# Nanobody substitutions against phenylacetic acid degradation b

Target, phenylacetic acid degradation b from Gemmatimonadota: MGHLSGEYLYEIFARQKREDRLEHIGTISAPNAALARAYAWQTYDEQKWFEMVVAPREAFEAVNRDEEPFTLSPAEAR

Starting nanobody: EVQLVESGGGLVEAGGSLRLSCVASGLTSSLETMAWFRQVPGQEREFVSHILWKTGKTYYADSVKGRFTISRDNAKNAMYLQMNELKPDDTAVYYCAAANYIIYDARNPEGYRFWGQGTQVTVSS

This is the structural model for those sequences.
Amino acid sequence: MGHLSGEYLYEIFARQKREDRLEHIGTISAPNAALARAYAWQTYDEQKWFEMVVAPREAFEAVNRDEEPFTLSPAEAR
Amino acid sequence: EVQLVESGGGLVEAGGSLRLSCVASGLTSSLETMAWFRQVPGQEREFVSHILWKTGKTYYADSVKGRFTISRDNAKNAMYLQMNELKPDDTAVYYCAAANYIIYDARNPEGYRFWGQGTQVTVSS
């Protein structure tokens, strides 16, 4: 399934403390980033977050094609 | 592929109760939103209730608030709708809907990716 007409998928990452890793906590469908930010914060309002961010799914670049992973040559892996 | 199967519909007298079930199968990723919609022939699907799968937060249409209760059972990948104090106006086909994402406007049926076949609820006076 692609995205809905007029809406886009955003991935939500958050951490509770400064020393924690940002971890993926969910995905949200929203018309734009501003609404995605507001609704993500509202949805997970039962916890206190040091940091919460959203990224549009389209900003992610695939590392592999189908099941064929990216392979670096020895020169590229230096 | 995710499949949703509703059950529990039937004929009931006004003032009675029914419990609808929706069982999800074929899950390869976590569901994040599940909902009940209903439809009377010739009308658009009407939002009834939704539940956020991870948090358990619930939401209801004004017309059913206080009479209907949505719930989930994580172990069975199942969602339920307890319908009490049923009225003839509740007569409709009830549909289970789901998405593997949270939906900004979860009352909008177009936001949901997966749908069940529907189960008929008929409330007689």

The site centred on the target's I25–S29 strand, a helix carrying Y39, Q42, T43 and Y44, and the acidic loop residues D45 and E46. The binder's CDR3 paired with the strand backbone and leaned on the helix, CDR1 also met the strand, and CDR2 reached the end of the helix.

Numbering is sequential along each chain, not by an antibody scheme. All structures and outcomes here were computed from predicted interfaces, and none was measured.

## Round 1: G111L

G111L in the binder's CDR3 favored predicted binding and became the current lead. Glycine had only grazed target L4, whereas leucine packed against L4 and E7, probably giving the loop another foothold. Binder Y104 shifted from target S29, A30 and P31 toward Q42, while binder I102 gained a hydrogen bond to target S29.

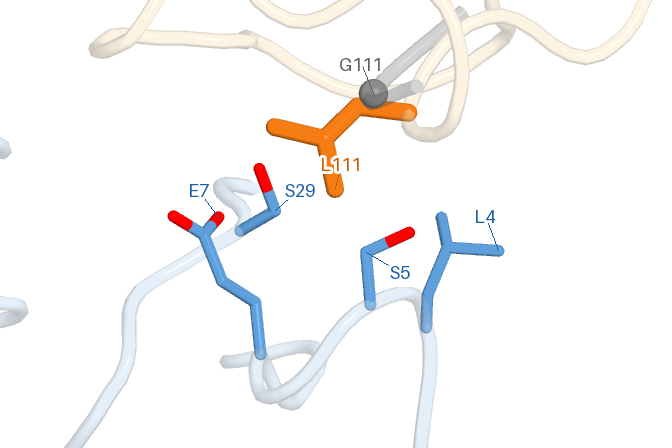
G111L near target L4, S5, E7 and S29, with the old side chain gray, the new one orange and target residues blue. Only one of the repeated predictions is pictured each time, with dashes for its possible hydrogen bonds; the discussion ignores those that don't recur across predictions.

## Round 2: K54R

Under K54R, modelled affinity went down, so lysine stayed. This CDR2 lysine only brushed target I25 in the current lead, while arginine packed against it and hydrogen-bonded to its backbone. However, binder E32 lost its bond to the target T27 backbone, which may have outweighed the gain.

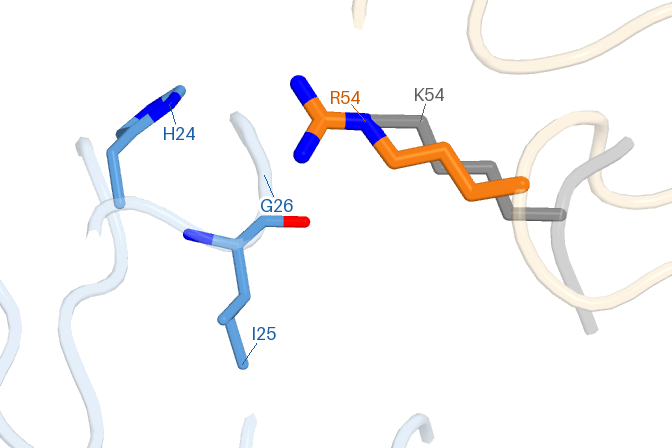
K54R beside target H24, I25 and G26.

## Round 3: E32R+T55Q+K57N

Scoring E32R+T55Q+K57N suggested far poorer predicted binding, and the set was dropped. In the current lead, binder E32 bonded to target T27, binder T55 rested on target Y44, and binder K57 engaged the target's Q42 and T43 backbone, D45 and E46. The variant could not be placed reliably, and no single substitution could be blamed.

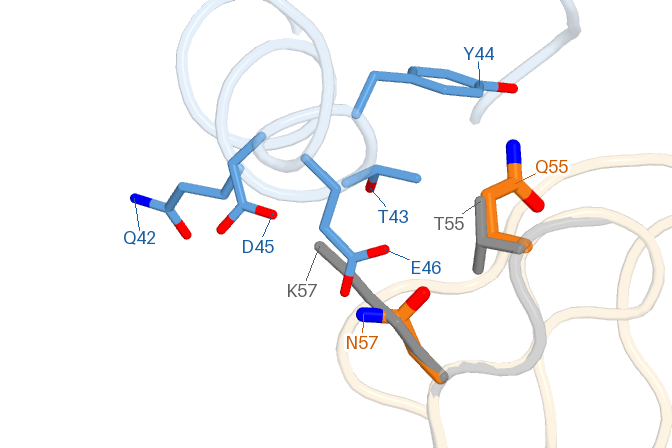
K57N and T55Q laid onto the earlier design's pose, near target Q42 through E46.

## Round 4: T55G+K57R+Y104A

Predicted binding after T55G+K57R+Y104A was sharply reduced, leaving the current lead in place. Glycine and alanine stripped away side chains that had touched target Y44, Y39 and Q42, while arginine kept the charge at binder position 57 but changed its shape. With no dependable pose, the cause remained open.

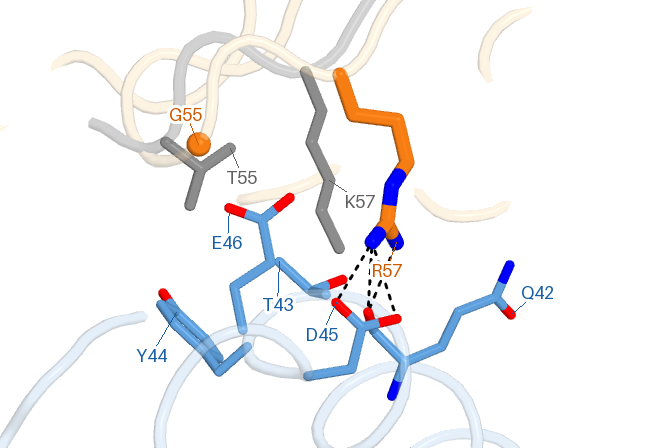
K57R and T55G near target Q42 through E46.

## Round 5: R107Y+L111K

Predicted affinity for the R107Y+L111K variant stayed about the same, and neither substitution was kept. CDR3 position 107 made no lasting contact with either side chain. Binder K111 preserved the packing on target L4 and E7, suggesting that its long carbon chain could stand in for leucine. It added a salt bridge to E7, but binder Y104 lost its contacts with target Q42.

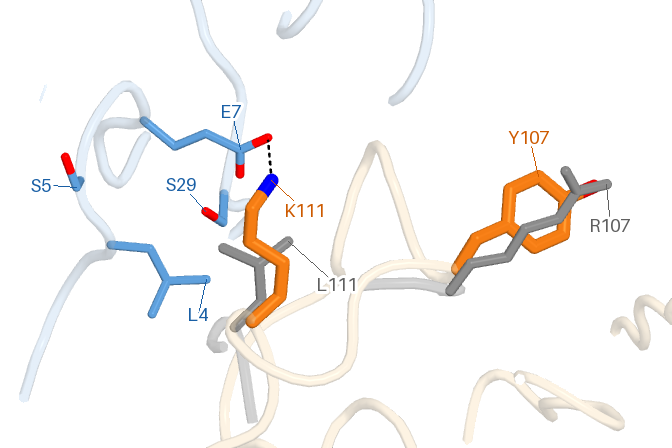
L111K and R107Y with target L4, S5, E7 and S29.

## Round 6: I103L

I103L in CDR3 strongly disfavored predicted binding and was discarded. Isoleucine had hardly touched target S29, and the variant had no reliable pose, so contacts did not explain the drop. Its beta-branched side chain may have helped shape the loop.

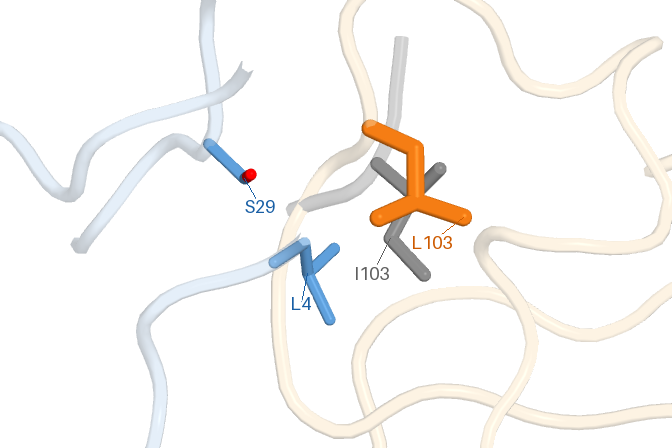
I103L near target L4 and S29.

## Round 7: E110W

Under E110W, computed affinity went down, so glutamate remained. This CDR3 residue had hydrogen-bonded to target S5, whereas tryptophan found no stable contact. The extra bulk apparently offered nothing to replace the polar bond.

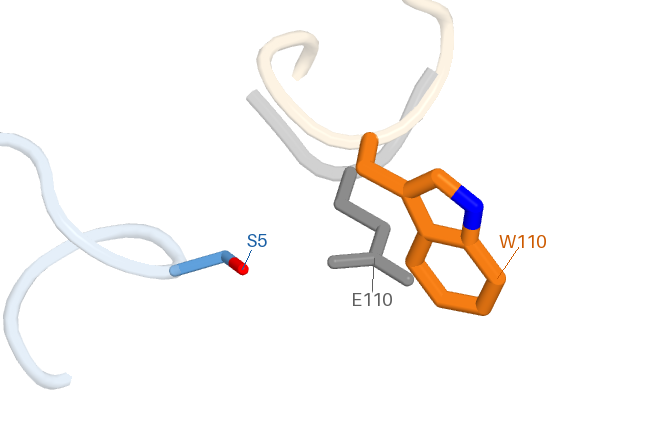
E110W beside target S5.

## Round 8: Y104Q

Scoring Y104Q suggested roughly unchanged predicted binding, and it was not adopted. Glutamine still lay against target Y39 and hydrogen-bonded to T43 instead of Q42. An aromatic ring therefore seemed dispensable where CDR3 faced the helix.

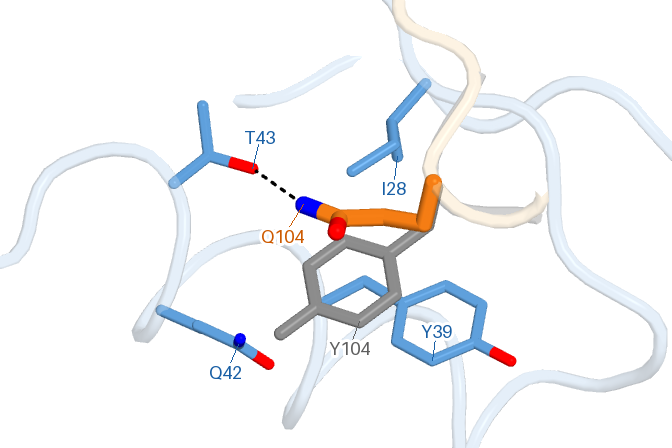
Y104Q with target I28, Y39, Q42 and T43.

## Round 9: T55A+I102F+Y104F

Expected binding after T55A+I102F+Y104F was reduced, and the current lead stood. Binder I102 had sat between the target's strand and helix, where phenylalanine might be too large. The other substitutions trimmed the side chain on target Y44 and removed the hydroxyl near target Q42. No trustworthy pose emerged to separate these possibilities.

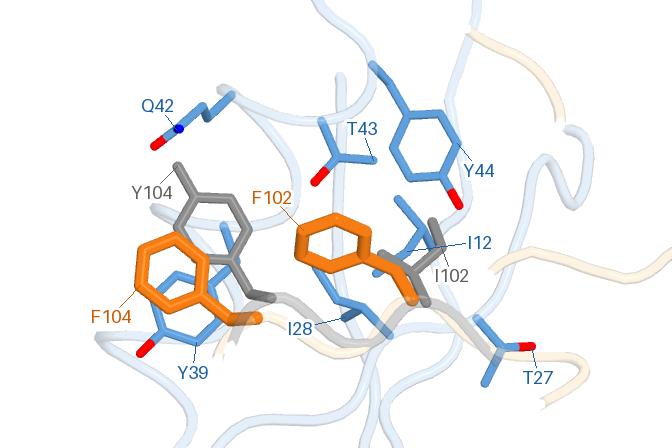
I102F and Y104F among target T27, I28, Y39, Q42, T43 and Y44.

## Round 10: I102V

Predicted affinity for the I102V variant went up, making it the current lead. Valine kept the backbone pairing with target T27 and S29 and the packing on I28 and T43, but no longer packed on T27 or Y44. Lost contacts did not explain a gain, though the smaller side chain perhaps fitted more comfortably between strand and helix.

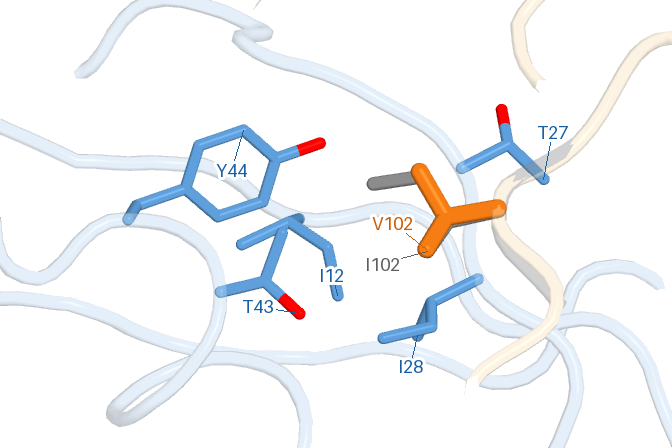
I102V among target I12, T27, I28, T43 and Y44.

## Round 11: L111G

The reversion L111G strongly disfavored modelled binding, so leucine stayed. Glycine lost the packing on target E7, and binder Y104 moved from target Q42 back toward S29 and A30. This mirrored round 1, suggesting that a side chain here influenced how the rest of CDR3 sat.

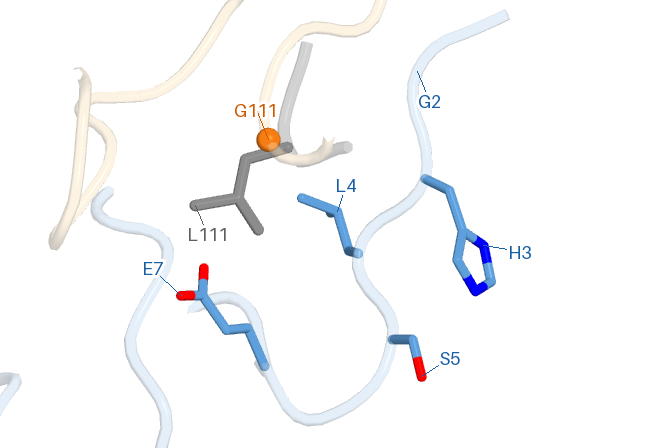
L111G near target G2, H3, L4, S5 and E7.

## Round 12: K57S

Under K57S, predicted affinity went down, and lysine was retained. It had hydrogen-bonded to the backbone of target Q42 and T43, formed a salt bridge with D45 and packed against E46. Serine held none of these, probably lacking both the reach and the charge for this acidic helix end.

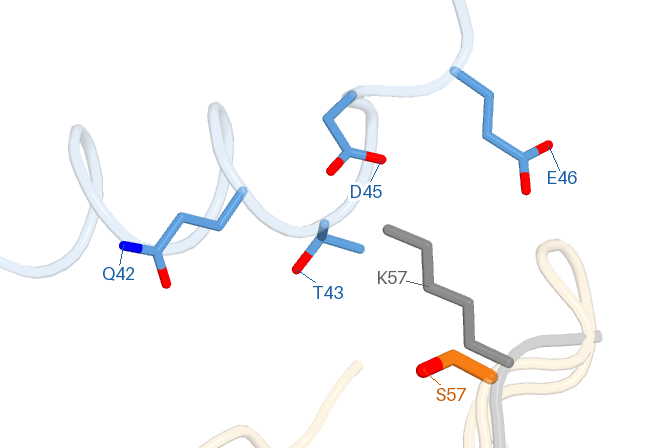
K57S near target Q42, T43, D45 and E46.

## Round 13: L27Y+Y101N+R113K

Scoring L27Y+Y101N+R113K suggested poorer predicted binding, so the set was left behind. Binder positions 27 and 113 had little or no target contact before or after. Binder Y101 had covered target L9, T27 and S29, while asparagine touched L9 and T27 and hydrogen-bonded to S29. Losing the broad ring may have hurt, but that substitution was not tested alone.

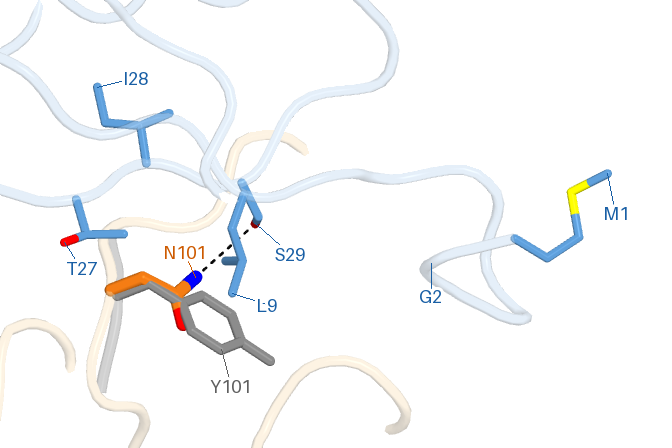
Y101N with target L9, T27, I28 and S29.

## Round 14: E32T

Computed binding after E32T was greatly reduced, and glutamate stayed. From CDR1 it had lain against target G26 and hydrogen-bonded to the T27 backbone. Threonine was plausibly too short to do so, although the variant's pose was too uncertain to tell.

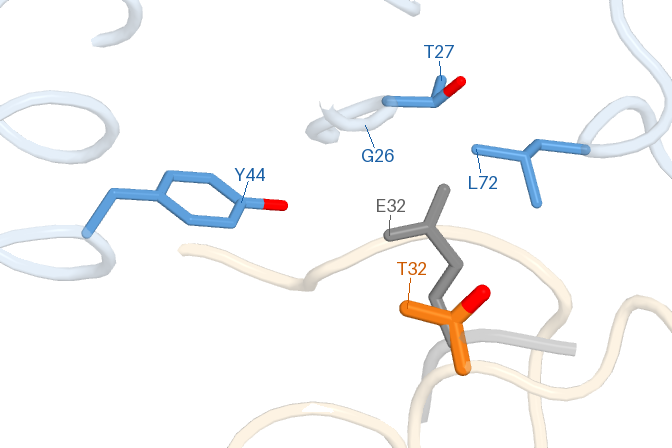
E32T with target G26, T27, Y44 and L72.

## Round 15: T55V+N108R

Predicted affinity for the T55V+N108R variant went up, and both substitutions joined the current lead. In CDR2, valine kept threonine's contact with target Y44 while offering the ring a more hydrophobic surface. In CDR3, asparagine had made no steady contact, whereas arginine bonded to the target S5 backbone and formed a salt bridge with E7. Either or both could have supplied the gain.

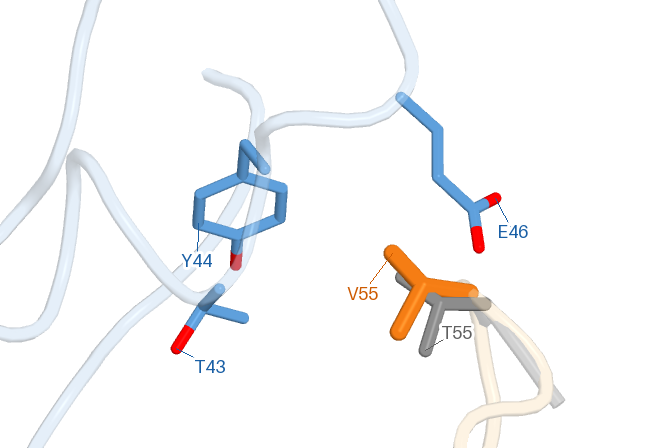
T55V beside target T43, Y44 and E46.

## Round 16: N100D+Y104V+A106V

N100D+Y104V+A106V in CDR3 favored predicted binding and was carried forward. Binder V104 kept the packing on target Y39 but gave up Q42. Binder position 100 still only skimmed target T27, and 106 still had no steady contact. Binder D105 also came near the like-charged target E7, so the contacts did not account for the improvement.

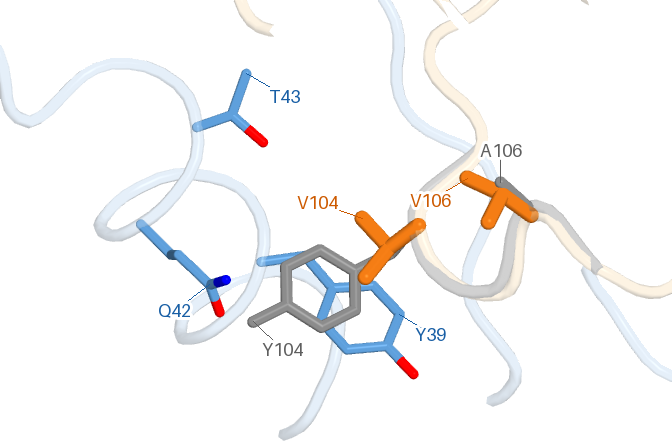
Y104V and A106V with target Y39, Q42 and T43.

## The resulting design

The best design carried T55V+N100D+I102V+Y104V+A106V+N108R+G111L. Its predicted binding was far better than that of the start, with moderate confidence in the modelled interface.

Final sequence: EVQLVESGGGLVEAGGSLRLSCVASGLTSSLETMAWFRQVPGQEREFVSHILWKVGKTYYADSVKGRFTISRDNAKNAMYLQMNELKPDDTAVYYCAAADYVIVDVRRPELYRFWGQGTQVTVSS

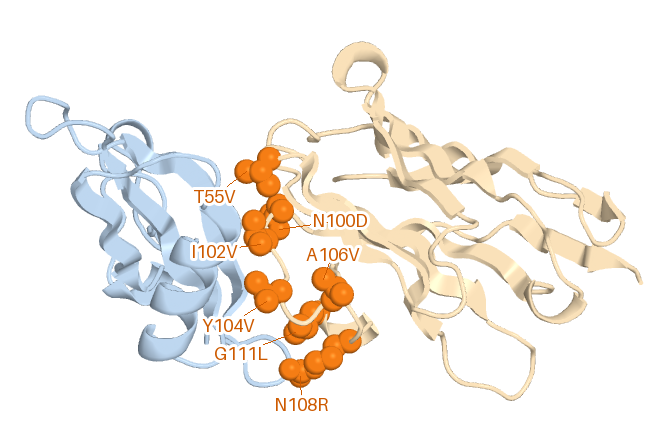
The whole final complex, with the target pale blue, the binder pale orange and side chains that differ from the start as orange spheres.

## What this target wants from a binder

Along the target strand, the predictions favored a compact valine at binder position 102, its backbone paired with target T27 and S29, supported by binder E32 and probably Y101. At the helix, they favored a long, positive K57 on the binder, with valines at 55 and 104 accommodated against target Y44 and Y39. Near target L4 and E7, they favored leucine or lysine at binder position 111, a hydrogen-bonding E110 and possibly arginine at 108.

They argued against glycine at binder position 111, short side chains at 32 or 57, tryptophan at 110 and arginine at 54. Binder I103 was also best left alone, since even leucine fared far worse at this lightly contacting position.